# A nanobody against a Pseudomonas syringae TUDOR domain protein

The target is the hypervirulence associated protein TUDOR domain-containing protein of the Pseudomonas syringae group.

Target sequence: MTTAFNVGDAVRWNSEAGEIHGKVSKVHVKDVTFMGKHRPASKDAPQYEVKSDKTGHSALHHEGALEHA

Starting nanobody, numbered sequentially along the chain: QVQLQESGGGLVQAGGSLRLSCAASGHTSSIEITGWFRQAPGKEREFVGAIDWSGEDTSYADSVKDRFTISRDNAKNTVYLEMNNLKPEDTAVYYCAASRDILIDVGDASKYDYWGQGTQVTVSS

Structure prediction before any mutation:
């Protein structure tokens, strides 16, 4: 199966500052550790590294937190 | 190039509070994580806490948990360390550091790309 989002896709997600628009910068299909917390990842349930168009800063989100923009 | 400058250090009585600032300049959009470290004379540098620049997560060393709070003001490219209920063992030079990689072991000082010069915090009993 292919992933729901690919590197370069325009996406949007919600943060404490409101709705953010950005792009997928990396797709993680193996477990990662983020800020001291384990984040499971697999080909069927990836963790997406996304970069804000406005700020250039990155976040890590699963598929359900992202929408195509 | 990123430059970091700490400020806000000083002398404070035990039980008191102090807020440190870490101002970033240069290519600040490249910063993903800011960490705070401290070093007392004769001791190894110790992790205090970290924040990602998206503002969604923080991490703290157990020794400062519930007493210290890290926050950020992206409009000013500044990260703050609010220190409450200070104890003499908190006396140290405090450093901010920044990483360009969001997926680092935040407690590992060798993973940070940029460092400030440090600001002294002294807690008297």
């Amino acid at each position: 199966m292919t992933t729901a989002f690919n590197v370069g896709d325009a996406v949007r997600w919600n943060s404490e500052a409101g709705e953010i628009h950005g792009k997928v910068s990396k797709v993680h299909v193996k477990d990662v550790t983020f800020m001291g917390k384990h984040r499971p990842a697999s080909k069927d349930a990836p963790q997406y590294e996304v970069k804000s168009d406005k700020t250039g800063h990155s976040a890590l989100h699963h598929e359900g937190a992202l929408e195509h923009a | 190039q990123v430059q970091l400058q700490e400020s806000g250090g000083g002398l404070v009585q035990a039980g008191g509070s102090l807020r440190l600032s870490c101002a970033a300049s240069g290519h600040t959009s490249s910063i993903e994580i800011t960490g705070w470290f401290r070093q007392a004379p004769g001791k190894e540098r110790e992790f205090v806490g970290a924040i990602d620049w998206s503002g969604e997560d923080t991490s703290y060393a157990d020794s400062v948990k519930d007493r210290f709070t890290i926050s950020r003001d992206n409009a000013k490219n500044t990260v703050y360390l609010e220190m409450n209920n200070l104890k003499p063992e908190d006396t140290a030079v405090y450093y901010c550091a920044a990483s360009r990689d969001i997926l680092i072991d935040v407690g590992d000082a060798s993973k940070y790309d940029y460092w400030g010069q440090g600001t002294q915090v002294t807690v008297s009993s």

All structures and outcomes here come from computed predictions, not from measurements.

## The binder's loops along the target's F34, M35 and S58

Q: Binder S59, in CDR2, rests against the target's M35. Would S59I be worth keeping for predicted binding?

A: Not especially; the prediction barely changes, so the starting design remains the parent sequence, the best so far. Isoleucine packs on the same methionine, and its extra hydrophobic bulk seems to add nothing.

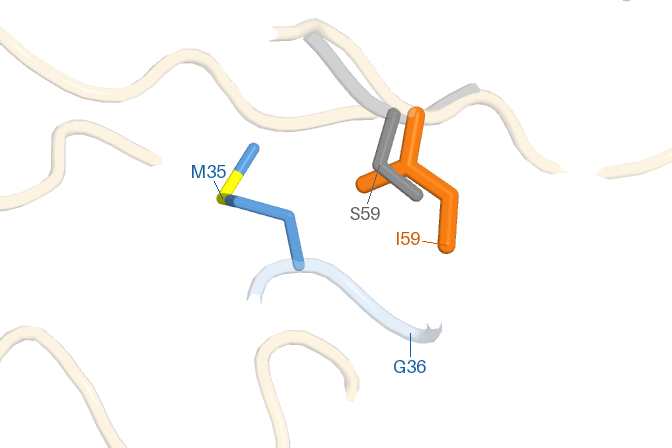
S59I near the target's M35 and G36, with the old side chain gray, the new one orange and target residues blue. The close-ups each come from a single predicted structure, whose polar contacts are dashed; a bond that most other predictions lack is treated as absent in the text.

Q: Binder T58 grazes the target's M35, while I102, in CDR3, packs on the target's F34, E49 and S58. Is the T58S+I102L mutant predicted to bind less well than the parent sequence?

A: No, it is predicted to bind better, and both substitutions carry forward. The serine still only grazes M35. Leucine keeps the isoleucine's contacts and adds the target's A59, perhaps because branching farther from the backbone suits this surface. The pairing leaves the credit uncertain.

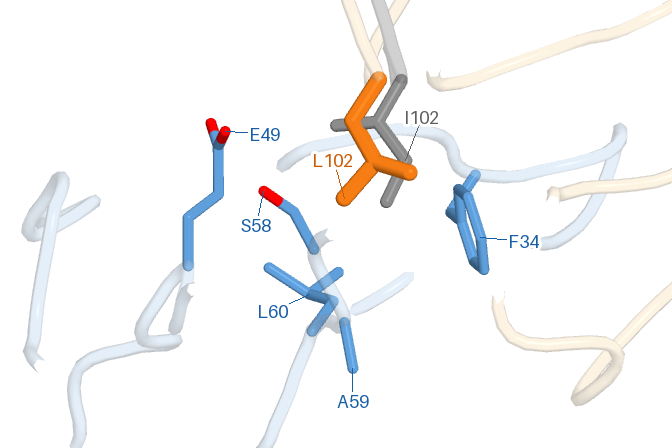
I102L among the target's F34, E49, S58, A59 and L60.

Q: Binder D57, in CDR2, packs on the target's F34 and M35 and forms salt bridges with its K37 and R39. Is there any predicted benefit from D57P?

A: None. It is a severe liability, and no reliable complex emerges. Proline removes the negative charge and constrains the backbone, and either could be responsible.

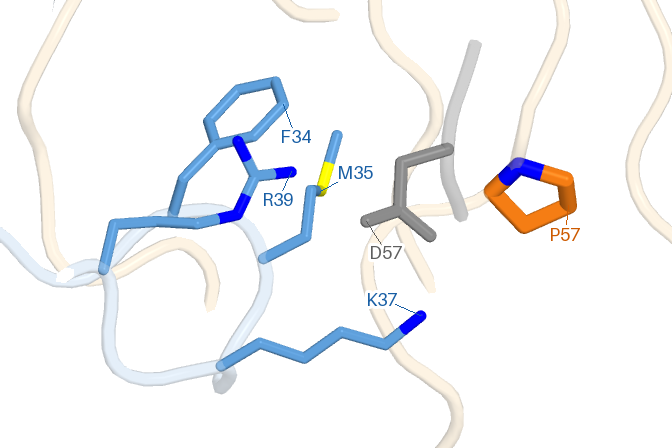
D57P, laid onto the earlier design's pose, with the target's F34, M35, K37 and R39.

Q: Binder E32, in CDR1, forms a salt bridge with the target's K51 and packs on its S58, hydrogen bonding to that serine's side chain and backbone. Assume E32T is introduced. Is binding predicted to drop?

A: Yes, sharply, and the binder's placement becomes uncertain. Threonine is uncharged and probably too short to reach the glutamate's partners.

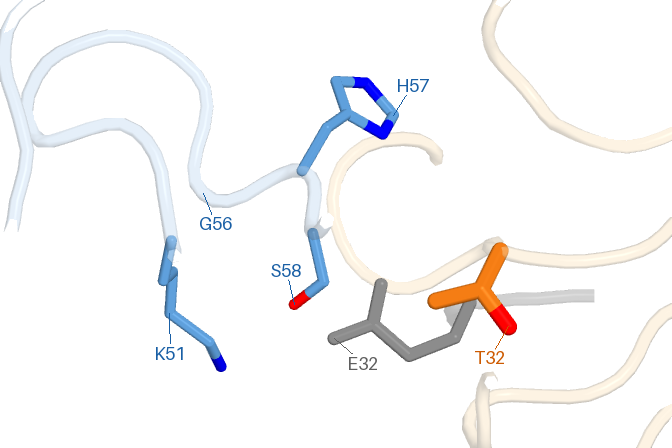
E32T near the target's K51, G56, H57 and S58.

Q: Binder L102 lies across the target's F34, E49, S58 and A59. If L102A were adopted, would it be worth keeping?

A: No, predicted binding declines steeply, with no dependable docking. A lone methyl group likely cannot fill the space between these target strands.

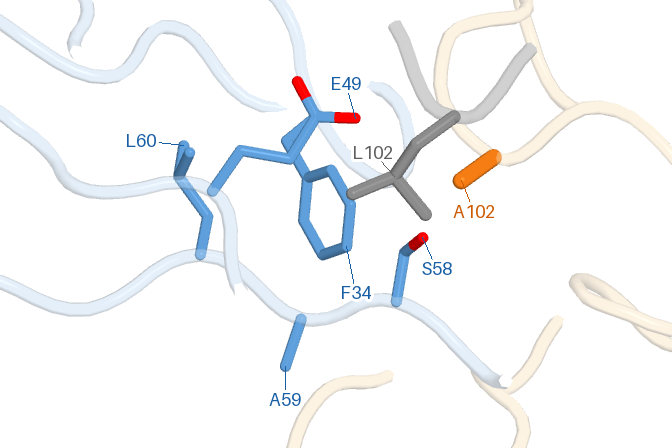
L102A with the target's F34, E49, S58, A59 and L60.

Q: Binder A50, in CDR2, only brushes the target's M35. Is the A50M mutant expected to bind less well than the parent sequence?

A: Yes, far less well, and it has no convincing binding position. Such a light contact explains little, though a long methionine may crowd M35 or the binder's own loops.

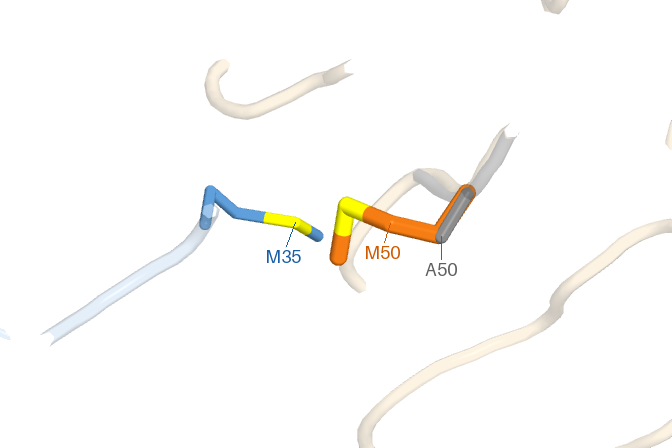
A50M, laid onto the earlier design's pose, beside the target's M35.

## Binder position 103 and the edges of CDR1 and CDR2

Q: Binder E56, in CDR2, skims the target's A59 and H61, and L103, in CDR3, packs on the target's H28, V32, F34 and E49. Does E56A+L103F bring any predicted benefit?

A: None. The pair is a major liability, and the complex cannot be modelled with confidence. An aromatic ring may be too large for the leucine's site, but this mutant cannot separate that effect from the loss of the glutamate.

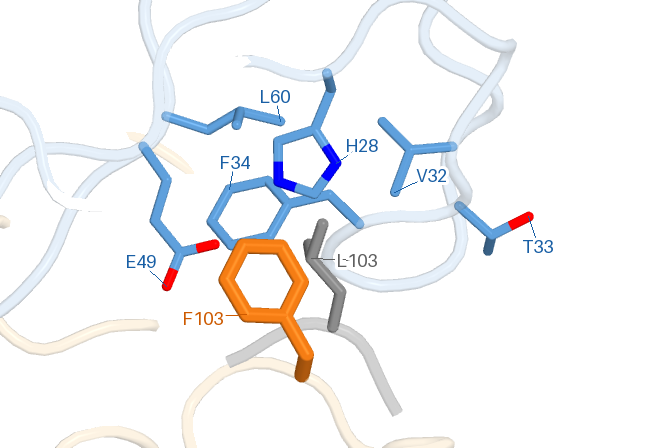
L103F with the target's H28, V32, T33, F34, E49 and L60.

Q: Assume L103V alone is introduced, shortening the binder side chain that meets the target's H28, V32, F34 and E49. Is binding predicted to drop?

A: No, it is predicted to rise, and L103V joins the parent sequence. Valine packs on the target's H28, E49 and L60, giving up close contact with V32 and F34. Binder L102 now reaches the target's L60 too, and binder E32 packs on the target's H57, while binder D52 eases away from F34. A smaller hydrophobic residue may let the binder settle closer to the H57–L60 strand.

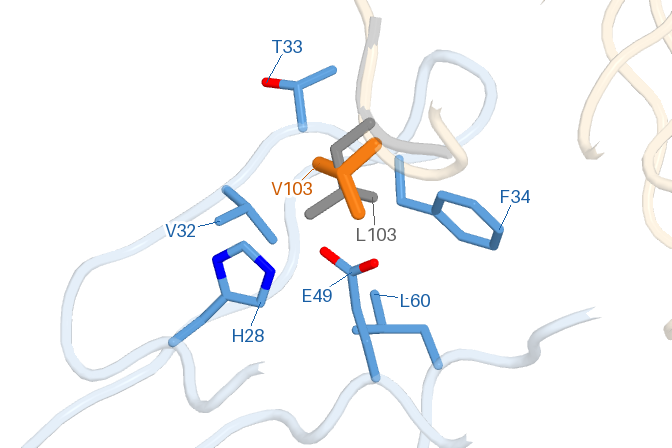
L103V with the target's H28, V32, T33, F34, E49 and L60.

Q: Binder D52, in CDR2, now makes only glancing contact with the target's F34 and M35. Would D52Y be worth adopting?

A: No, predicted binding falls a long way, and no trustworthy arrangement is found. Nearby hydrophobic residues might seem to invite a ring, but there may be no room for one, or the aspartate may help shape the loop.

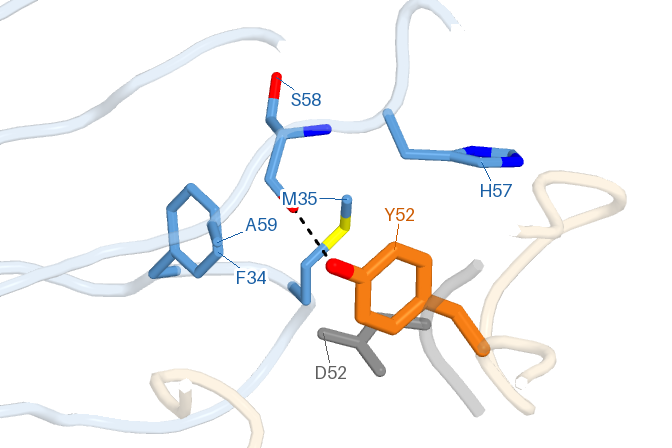
D52Y near the target's F34, M35, H57, S58 and A59.

Q: Binder S29, in CDR1, lightly touches the target's T55, G56 and H57, and binder S54, in CDR2, has no lasting contact. Is the S29D+S54K mutant predicted to bind less well than the parent sequence?

A: Yes, much less well. The aspartate grazes only H57, and the lysine finds no steady partner. Binder W53 gains a hydrogen bond to the backbone of the target's S58, but binder L102 loses the target's L60. These small shifts do not explain so large a loss, and neither substitution can be singled out.

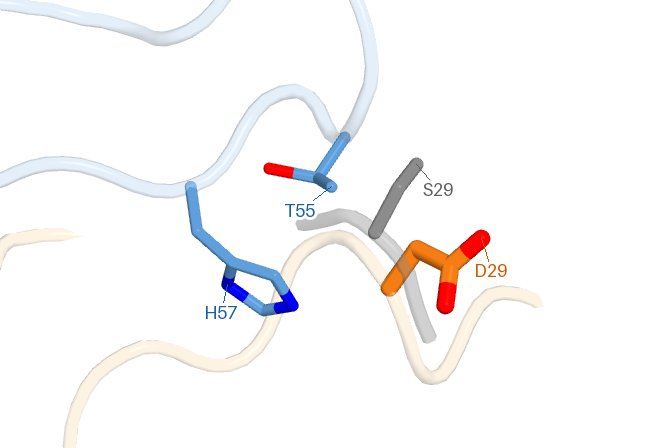
S29D near the target's T55 and H57.

Q: In the current parent sequence, binder E56 lies against the target's E16, putting two negative charges close together. Is any benefit predicted from E56T?

A: No benefit and no harm are predicted, so the glutamate stays. Threonine makes no consistent target contact. Relief from repulsion may offset the lost packing, or this position may simply matter little.

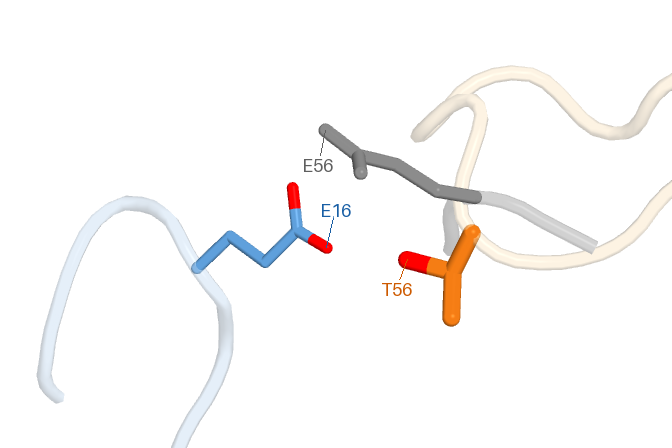
E56T near the target's E16.

## The target's H28 patch and the CDR2 loop

Q: Binder V103 sits against the target's H28, E49 and L60. Assume V103N is introduced. Is binding predicted to drop?

A: Yes, heavily, and the binder has no well-defined place on the target. Asparagine is close to leucine in size, so polarity is the likelier problem: its amide would shed water, perhaps without finding replacement hydrogen bonds.

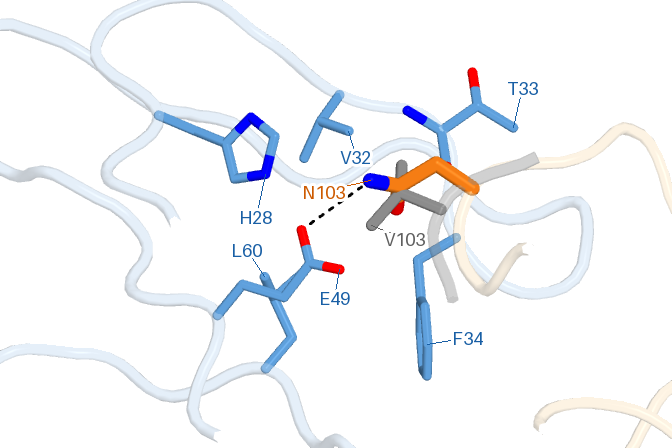
V103N with the target's H28, V32, T33, F34, E49 and L60.

Q: Would V103F, in the same binder position facing the target's H28, E49 and L60, be worth keeping?

A: No, predicted binding declines drastically, leaving no credible complex. Phenylalanine now does this on its own, so it could account for the earlier E56A+L103F result. With valine favored over leucine and the ring rejected, the site appears to have limited room.

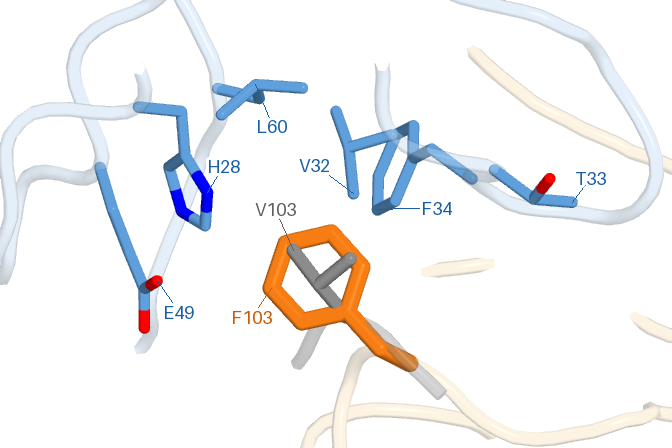
V103F with the target's H28, V32, T33, F34, E49 and L60.

Q: Binder D52 sits at the fringe of the target's F34 and M35. Is the D52W mutant expected to bind less well than the parent sequence?

A: Yes, far less well, and its docking is unresolved. Tryptophan fares like tyrosine. Both add bulk and remove a charge, so crowding and loss of the aspartate both remain possible causes.

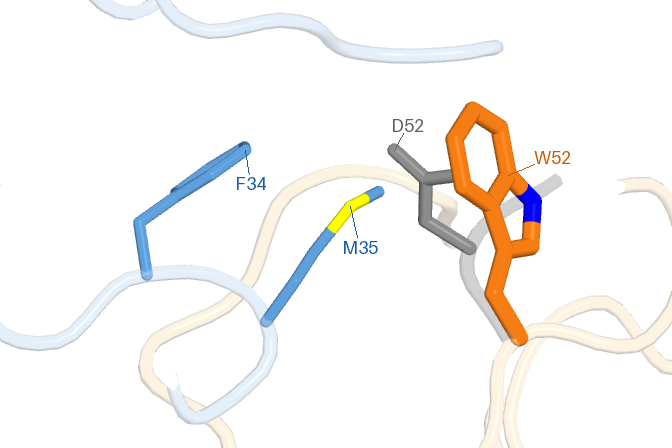
D52W near the target's F34 and M35.

Q: Binder S54 has no stable contact with the target. Does S54G offer any binding benefit?

A: Yes, a predicted benefit, and it enters the parent sequence. Glycine comes into light contact with the target's H57, S58 and A59. Having no side chain and more backbone freedom, it may let CDR2 turn closer to that strand. This would also fit the poor result with lysine here, although that mutant carried S29D as well.

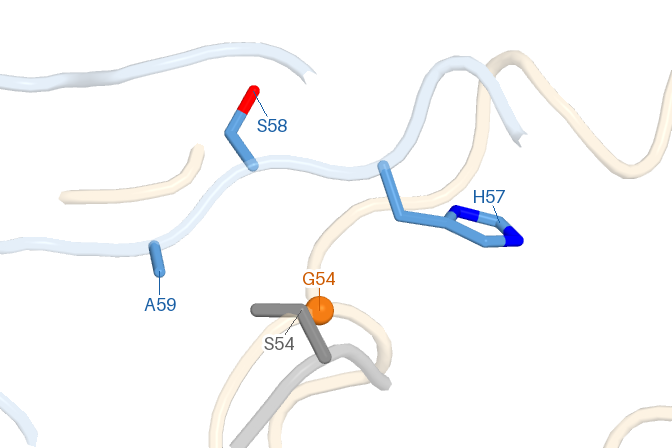
S54G beside the target's H57, S58 and A59.

## The target's H57–L60 strand and M35 loop

Q: Binder L102 now packs on the target's F34, E49, S58, A59 and L60. Assume L102M is introduced. Is binding predicted to drop?

A: Yes, by a wide margin. Methionine touches the same residues, although binder V103 loses the target's L60. The contacts alone hardly account for the size of the drop. A flexible, unbranched chain may hold CDR3 in place less firmly than leucine or isoleucine.

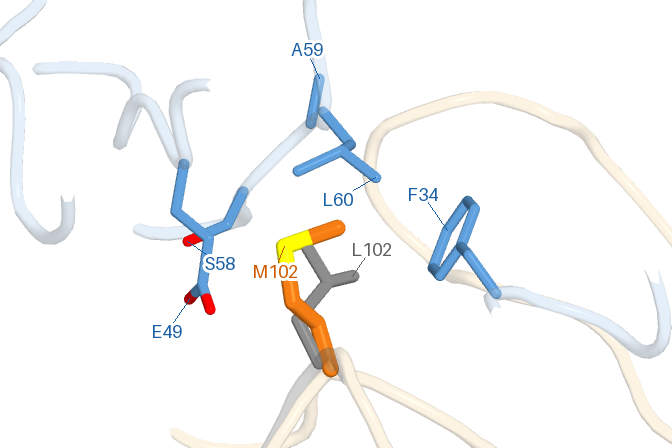
L102M among the target's F34, E49, S58, A59 and L60.

Q: Binder S58 brushes the target's M35, while binder S59 packs on it and now hydrogen bonds to its backbone. Would S58T+S59A be worth keeping?

A: Not especially; predicted binding hardly moves, and both serines stay. Threonine still brushes M35, and alanine keeps the packing without the hydrogen bond, which therefore seems dispensable. Restoring threonine at no evident cost also hints that I102L drove the earlier paired gain, though neither mutant isolates it.

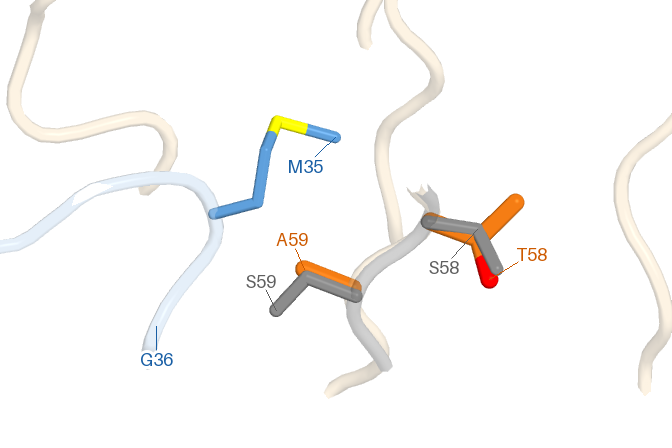
S58T+S59A near the target's M35 and G36.

Q: Binder I31, in CDR1, hydrogen bonds through its backbone to the target's H57. Is the I31P mutant predicted to bind less well than the parent sequence?

A: Yes, less well, so isoleucine stays. The hydrogen bond survives, leaving the contacts unable to explain the decline. Proline may strain the loop just before the binder's E32.

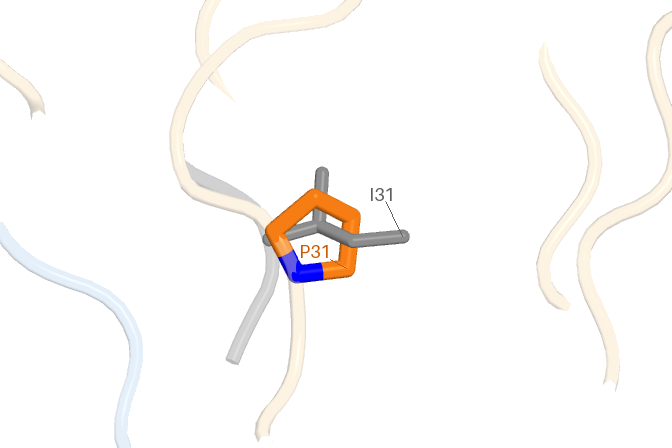
I31P, with no target residue close enough to be drawn.

## What this target wants from a binder

The best design carries S54G+T58S+I102L+L103V and is predicted to bind far better than the starting nanobody, with a confidently modelled interface.

Final sequence: QVQLQESGGGLVQAGGSLRLSCAASGHTSSIEITGWFRQAPGKEREFVGAIDWGGEDSSYADSVKDRFTISRDNAKNTVYLEMNNLKPEDTAVYYCAASRDLVIDVGDASKYDYWGQGTQVTVSS

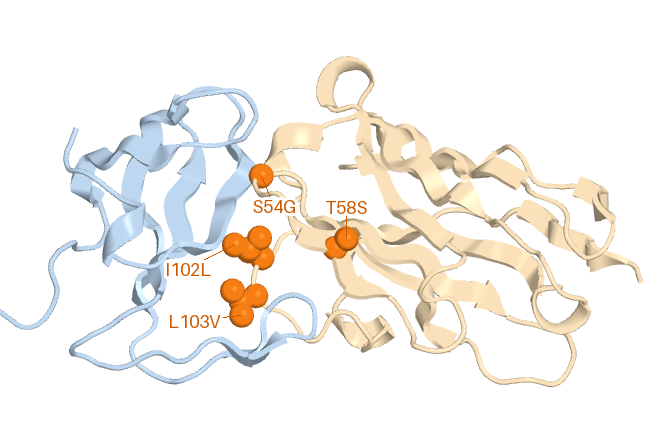
The final complex, with the target pale blue, the binder pale orange and side chains that differ from the start as orange spheres.

The predictions favor two closely fitted aliphatic residues in CDR3. Binder position 102 does best with leucine, spanning the target's F34, E49 and S58–L60; alanine and methionine both fare badly. Position 103 prefers valine, which in the final model meets the target's H28, V32, E49 and L60. Aromatic bulk and a polar amide are both disfavored there.

Along the target's H57 and S58, the predictions favor keeping binder E32, whose long polar side chain hydrogen bonds to that serine. Binder I31 supplies a backbone hydrogen bond to H57, and binder W53, never varied, packs on it. Glycine suits binder position 54. Binder D57 is worth retaining against the target's F34 and M35, although only proline was tried in its place, and neither D57 nor E32 keeps its early salt bridges in the final model.

Binder positions 56, 58 and 59 appear more forgiving. Elsewhere, the predictions argue against proline at binder positions 31 and 57, the S29D+S54K pair, and large side chains at 50 and 52, where a light contact does not appear to mean spare room.